# Reshaping a nanobody against a barnase inhibitor

Our target is a barnase inhibitor from Betaproteobacteria.

Its sequence: MKTVTLDGAAVKDEPSFHAECQRVFGFPTFYGGNMSAWVDCMGYLDEPDAGMSAVSVQLGEILVLEVKSADAFKSAAPSLWLAFLECVAFVNWRRVEAGARPILAVSAYA

Our starting nanobody, numbered sequentially along the chain: QVQLVESGGGLVQAGGSLRLSCAASGSISNADAVGWYRQAPGKQRELVAAIFKLSGIKYADSVKGRFTLSRDNAKNTVYLQMNSLKPEDTAVYYCNVHDARSYWGQGTQVTVSS

Modelled complex:
Amino acid sequence: MKTVTLDGAAVKDEPSFHAECQRVFGFPTFYGGNMSAWVDCMGYLDEPDAGMSAVSVQLGEILVLEVKSADAFKSAAPSLWLAFLECVAFVNWRRVEAGARPILAVSAYA
Amino acid sequence: QVQLVESGGGLVQAGGSLRLSCAASGSISNADAVGWYRQAPGKQRELVAAIFKLSGIKYADSVKGRFTLSRDNAKNTVYLQMNSLKPEDTAVYYCNVHDARSYWGQGTQVTVSS
Repeated sequence: MKTVTLDGAAVKDEPSFHAECQRVFGFPTFYGGNMSAWVDCMGYLDEPDAGMSAVSVQLGEILVLEVKSADAFKSAAPSLWLAFLECVAFVNWRRVEAGARPILAVSAYA
Repeated sequence: QVQLVESGGGLVQAGGSLRLSCAASGSISNADAVGWYRQAPGKQRELVAAIFKLSGIKYADSVKGRFTLSRDNAKNTVYLQMNSLKPEDTAVYYCNVHDARSYWGQGTQVTVSS
């Protein structure tokens, strides 16, 4: 099990969310800073040679995405919090529909 | 299972052009991503260009404006038009289709002489 931490207090809006994620994951320079780009990058967490994330997991391993200060995130950007959770689920769903295993879990705390 | 066959590599002088083709054994229209990577000796494999289903076409900064990615869904084929080639473009070029996991071709050598 591998874990990375997002600072929920750093998230005020979409640009700050994507900046925090790019910092934590090391997304490529062409990263578009939107949830579509986020979903595209997350599909490669078990494929470090694809260069879509500096963070990687082994085949069959789940990345735990810890969100500290989650109440701050939820308060500052409630719609984005919901979109984030939906996109985590969507990344997993695309993998399951293609015969692969889920790859993301969220652990949120204040 | 998708099988990928690259073609179109070769030796070319700097400033020249090549067109790479990648024929897929099945439909690529619904793949999460289709594109090209390259690996020079002693270096990590890097993305050159890809069509991502959600975010569209992306190019590495080093090739932007010189390379054009396209596809023909009816032929299950992906193309990379490489113009204004430089010696630093010398590498093995790999076709990639990503659908929950990556499928890779065998690679085709591109060598750009000065």

Every structure and binding outcome here is computed, not measured.

## CDR1 and CDR2 around target Arg94

We begin with p.Asp32Asn and p.Lys53Glu, and this binder is expected to bind more avidly than the start. Binder residue 32 gives up its salt bridge to target Arg94 but stays against it, while Glu53 takes over the bridge. Replacing a positive charge near arginine with a negative one plausibly helps. Both swaps enter our running best.

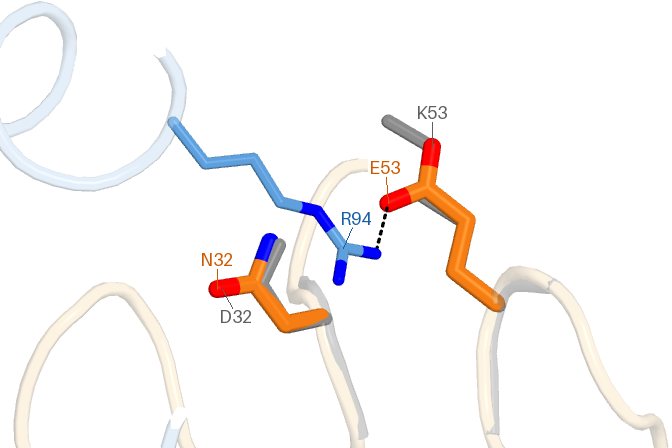
Here are p.Asp32Asn and p.Lys53Glu beside target Arg94, with old side chains gray, new ones orange and target residues blue. Here and below, any dashes link polar atoms that lie close in one sampled model; a bond that most other predictions lack is treated as absent in the text.

## CDR3 and its neighboring loops

Next, p.Asp99Met and p.Ala100Trp probably make no difference to predicted binding. The tryptophan rests against target Leu59, Arg95, Ala98 and Ala100, but a backbone hydrogen bond to Arg95 disappears, and binder Met99 finds no steady partner. Gains and losses may cancel, and the running best stands.

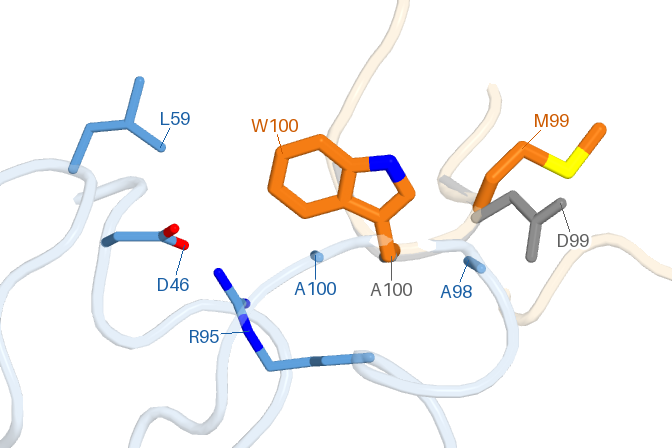
The swaps p.Ala100Trp and p.Asp99Met appear with target Leu59, Arg95 and Ala98.

The status of p.Asn32Tyr with p.Leu54Gln: predicted affinity sharply diminished. The tyrosine adds a hydrogen bond to the backbone of target Arg94, but binder residue 54 loses touch with that arginine, and binder Phe52 leaves target Phe30. Polar glutamine may be a poor substitute for leucine beside target Val39.

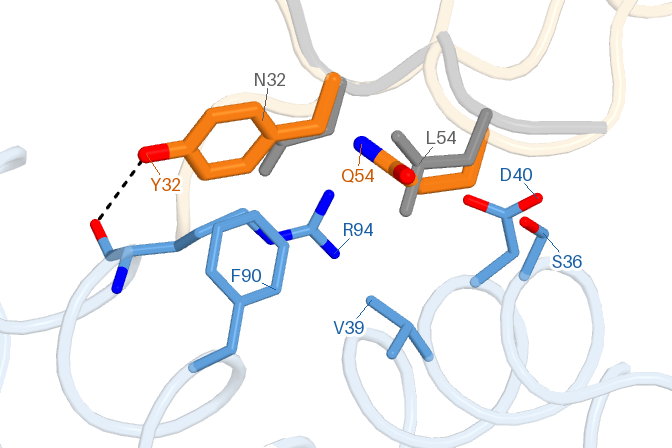
We see p.Leu54Gln and p.Asn32Tyr with target Ser36, Val39, Asp40 and Arg94.

Together, p.Ser29Ala, p.His98Leu and p.Asp99Ile appear beneficial to modelled binding. The old histidine hydrogen-bonds to target Gly43 and Glu47; leucine simply nestles against Gly43 and Tyr44. Binder Ala29 has no lasting contact, and Ile99 only grazes target Ala98. A nonpolar fit may outweigh those hydrogen bonds, though no swap is tested alone. We carry all three forward.

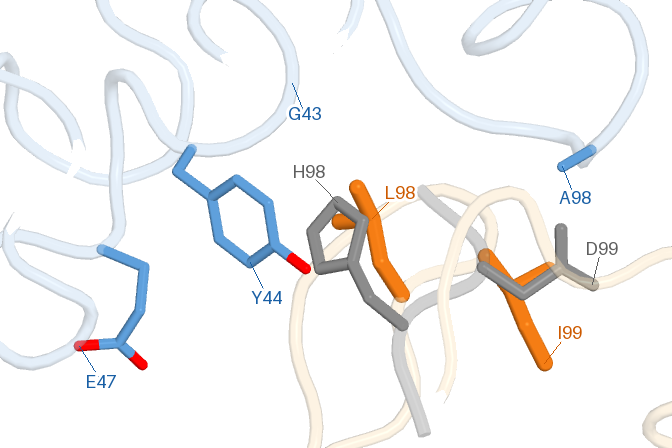
Target Gly43, Tyr44, Glu47 and Ala98 accompany p.His98Leu and p.Asp99Ile.

Computationally, the binder carrying p.Asn32Phe, p.Glu53Leu and p.Leu98His binds very unfavorably compared with the running best. The original residues engage target Arg94, Gly43 and Tyr44. The variant cannot be placed reliably on the target, so contacts cannot tell us why it falls.

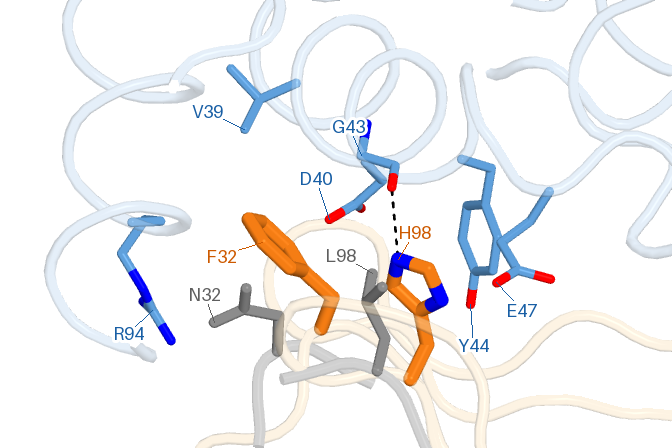
Here are p.Leu98His and p.Asn32Phe with target Gly43, Tyr44 and Arg94.

With p.Asn32Thr, p.Ser55Thr and p.Leu98Phe, the binder is predicted to bind far less avidly. Its Thr32 still meets target Arg94, and Thr55 keeps the hydrogen bonds to target Asp40. The phenylalanine reaches target Glu47, while binder Ser102 and Trp104 lose contacts there. Perhaps the larger ring displaces its neighbors.

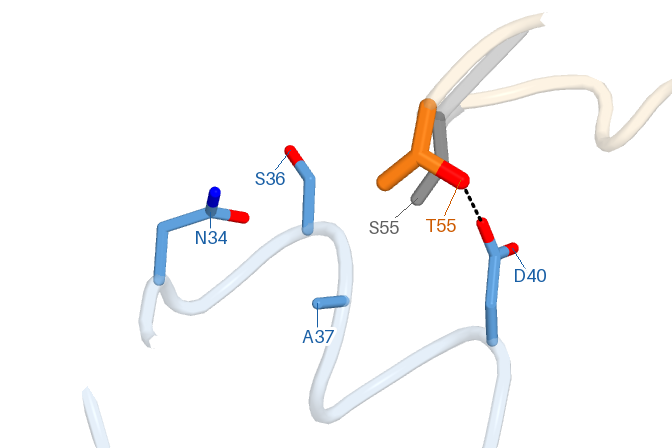
The swap p.Ser55Thr appears with target Ser36, Ala37 and Asp40.

Now p.Asn32Gln, p.Ile99Thr and p.Arg101His probably leave computed binding unchanged. Glutamine lies against target Arg94 as asparagine does, and binder positions 99 and 101 only brush the target before and after. Such light contacts may explain the tolerance. We keep the running best.

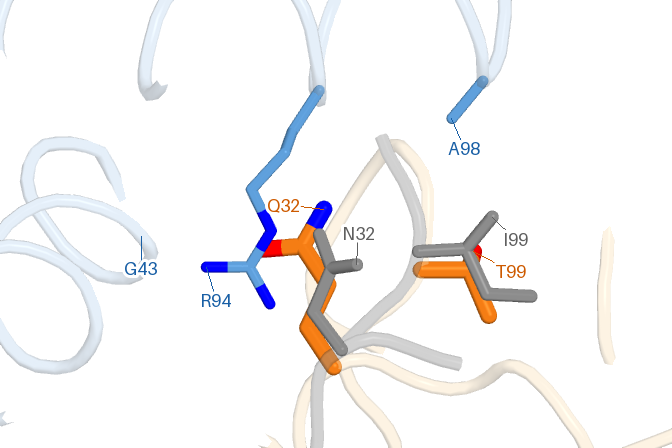
We see p.Asn32Gln and p.Ile99Thr with target Gly43, Arg94 and Ala98.

## The surface around target Asp40 and Tyr44

The status of p.Phe52Val, p.Leu54Phe and p.Ser55Pro: predicted affinity greatly diminished, with no dependable docking arrangement. In the running best, binder Phe52 covers target Asp40, Tyr44 and Met52, Leu54 meets target Val39, and Ser55 hydrogen-bonds to Asp40. Proline has neither a hydroxyl nor a backbone NH, which could be part of the trouble.

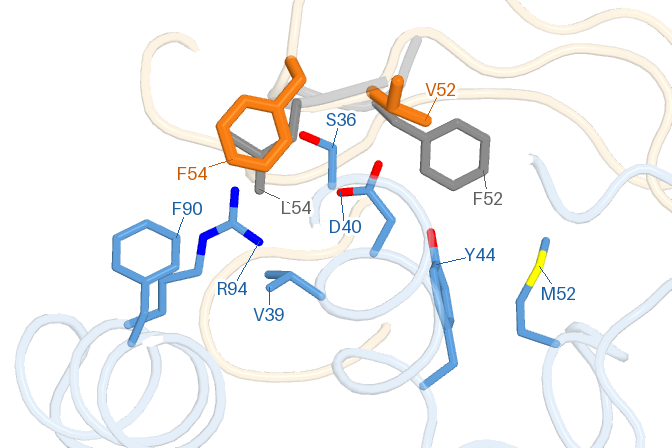
Laid onto the earlier design's pose, p.Leu54Phe and p.Phe52Val appear with target Val39, Asp40, Tyr44 and Met52.

The pair p.Phe52His and p.Leu98Ile appears severely detrimental to modelled binding, and no convincing complex emerges. Both original residues lean on target Tyr44. A more polar ring and a differently branched side chain may spoil that shared fit.

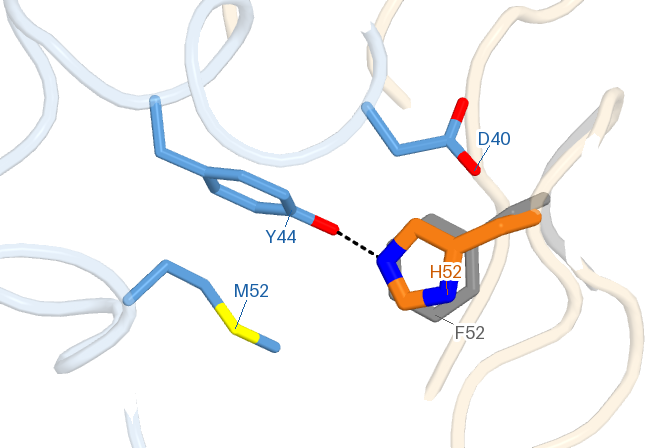
Target Asp40, Tyr44 and Met52 accompany p.Phe52His.

Computationally, the variant with p.Ala33Ser, p.Leu98His and p.Ile99Gly binds much less favorably. Serine gains a hydrogen bond to target Tyr44, and histidine one to the target's Gly43 backbone. Yet binder Ala100 and Ser102 lose theirs to target Arg95 and Glu47, perhaps because glycine loosens CDR3. Notice that new hydrogen bonds can come at a cost elsewhere.

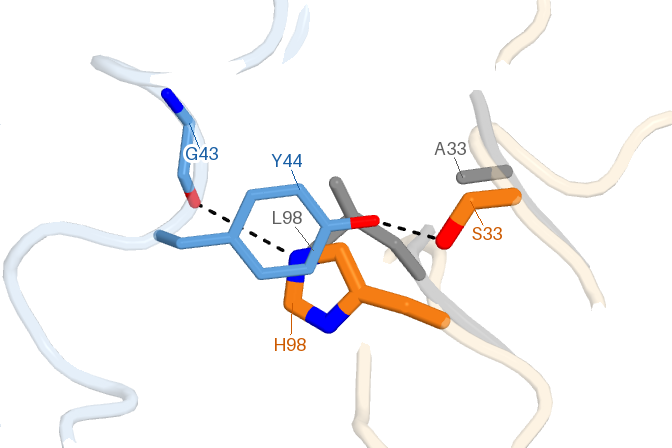
Here are p.Leu98His and p.Ala33Ser with target Gly43 and Tyr44.

## The helix bearing target Phe90 and Arg94

The binder with p.Ala31Asp, p.Glu53Leu and p.Ala100Gly should, by prediction, bind more avidly than the running best. Its previously idle position 31 takes over the salt bridge to target Arg94. Binder Leu53 now lies against target Phe90 and Arg94, and its backbone hydrogen-bonds to target Asp40. Binder Gly100 keeps the backbone bond to target Arg95.

This division of labor plausibly suits arginine, with its charged tip and hydrocarbon stem. Remember that p.Glu53Leu also belongs to an earlier, much poorer variant, so its company matters. All three swaps join the running best.

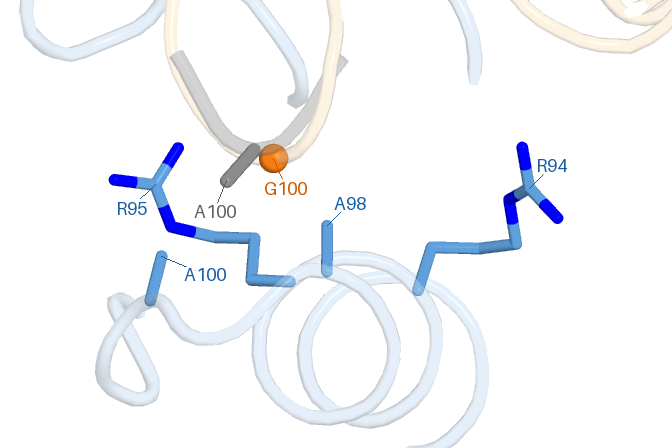
The swap p.Ala100Gly appears with target Arg94, Arg95, Ala98 and Ala100.

Next, p.Leu54Tyr and p.Leu98Thr probably impair predicted binding severely. The tyrosine reaches target Phe90, but binder Leu53 loses that contact, and binder Asp31 loses its salt bridge. Threonine keeps target Tyr44 but lets go of Gly43. The bulky tyrosine may be competing with its own neighbors.

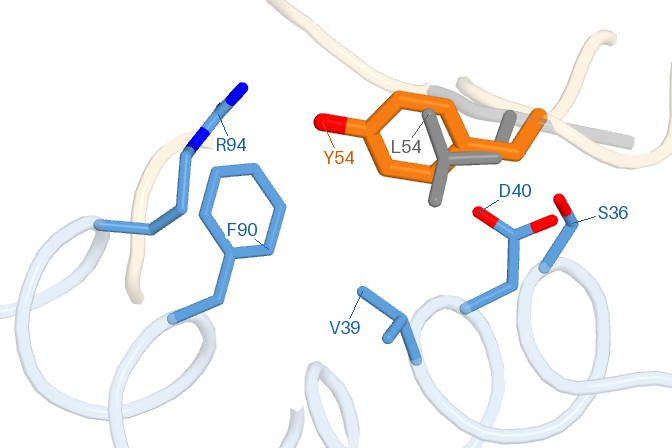
We see p.Leu54Tyr with target Ser36, Val39, Asp40 and Phe90.

The status of p.Asp31Ser, p.Leu54Arg and p.Ser102His: computed affinity far lower, with no trustworthy placement. The swaps remove the acid paired with target Arg94, put a charge where leucine meets target Val39, and enlarge a neighbor of target Glu47. Any of these could contribute.

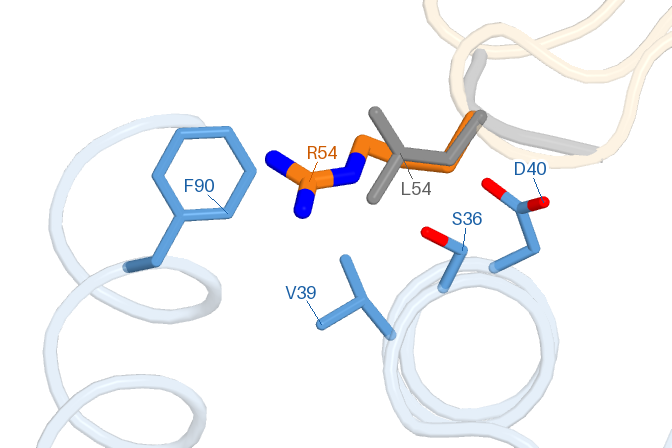
Target Ser36, Val39, Asp40 and Phe90 accompany p.Leu54Arg.

## CDR2 and CDR3 against target Tyr44

The combination of p.Asp31Trp, p.Phe52Ala and p.Leu98Asp appears highly detrimental to predicted binding, and the complex is unresolved. We can only infer the costs: no salt bridge from position 31 to target Arg94, no ring from position 52 against target Tyr44, and a new acid facing an already acidic surface.

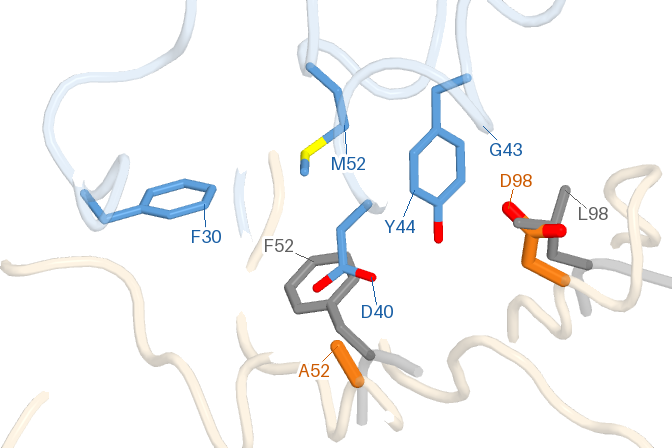
Here are p.Phe52Ala and p.Leu98Asp with target Phe30, Asp40, Gly43 and Tyr44.

Computationally, the binder carrying p.Ile28Leu, p.Leu53Phe and p.Leu98Tyr compares very unfavorably with the running best. Tyrosine adds hydrogen bonds to target Gly43 and Arg95, and binder residue 28 still has no steady contact. However, binder residue 53 loses its backbone bond to target Asp40, and Asp31 its bridge to target Arg94. The larger rings may shift the loops.

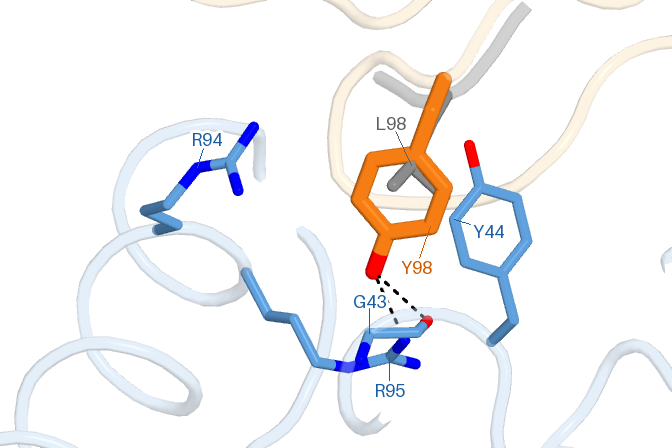
The swap p.Leu98Tyr appears with target Gly43, Tyr44, Arg94 and Arg95.

With p.Phe52His and p.Leu98Val, the binder is expected to bind far less avidly, and it finds no well-defined position. Again, two partners of target Tyr44 change together. Lost nonpolar surface is a reasonable suspect, but we cannot divide the blame.

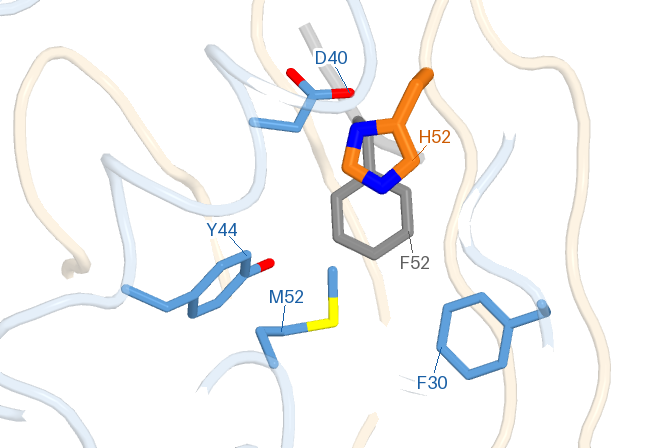
We see p.Phe52His with target Phe30, Asp40, Tyr44 and Met52.

Together, p.Ala33Phe, p.Phe52Trp and p.Ile99Leu probably impair modelled binding greatly. In the running best, binder Ala33 and Phe52 both sit near target Tyr44, while Ile99 skims target Ala98. Enlarging the first two may overcrowd the site, though we have no reliable complex to check.

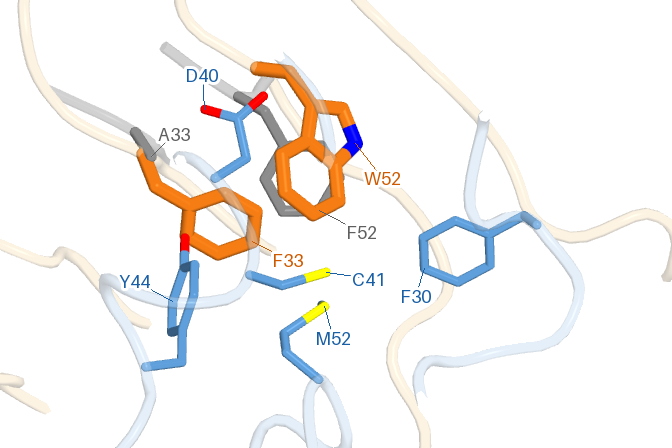
Laid onto the earlier design's pose, p.Phe52Trp and p.Ala33Phe appear with target Phe30, Asp40, Tyr44 and Met52.

## The whole interface

Our overall best carries p.Ser29Ala, p.Ala31Asp, p.Asp32Asn, p.Lys53Leu, p.His98Leu, p.Asp99Ile and p.Ala100Gly relative to the start. It is predicted to bind far better than that design, through a confidently modelled interface.

Its sequence: QVQLVESGGGLVQAGGSLRLSCAASGSIANDNAVGWYRQAPGKQRELVAAIFLLSGIKYADSVKGRFTLSRDNAKNTVYLQMNSLKPEDTAVYYCNVLIGRSYWGQGTQVTVSS

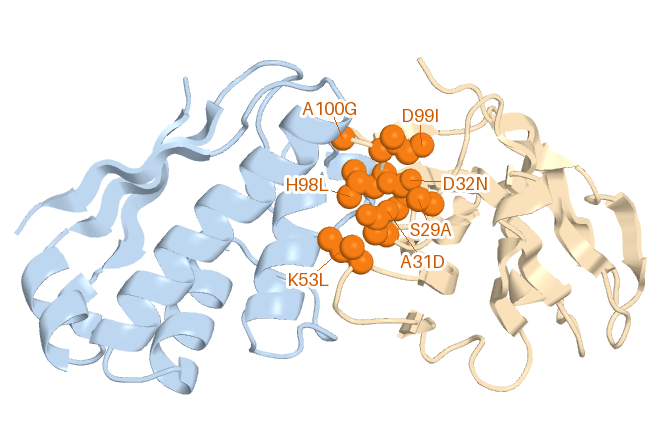
The whole complex shows the target in pale blue and the binder in pale orange, with side chains that differ from the start as orange spheres.

So what does this target want? The predictions favor an acid beside target Arg94, best supplied here by binder Asp31, with nonpolar Leu53 against target Phe90. They favor binder Phe52 across target Phe30, Tyr44 and Met52, binder Leu54 beside target Val39, and binder Leu98 against target Gly43 and Tyr44. Around those contacts, binder Ser55 and the CDR2 backbone hydrogen-bond to target Asp40, and the CDR3 backbone to target Arg95.

Binder positions 99 to 101 seem more forgiving. The predictions discourage replacing binder Phe52, Leu54 or Leu98 with anything bulkier, smaller or more polar: every such variant fares much worse, although always alongside other swaps. Above all, they favor preserving this nonpolar fit over adding contacts that cost the neighbors theirs.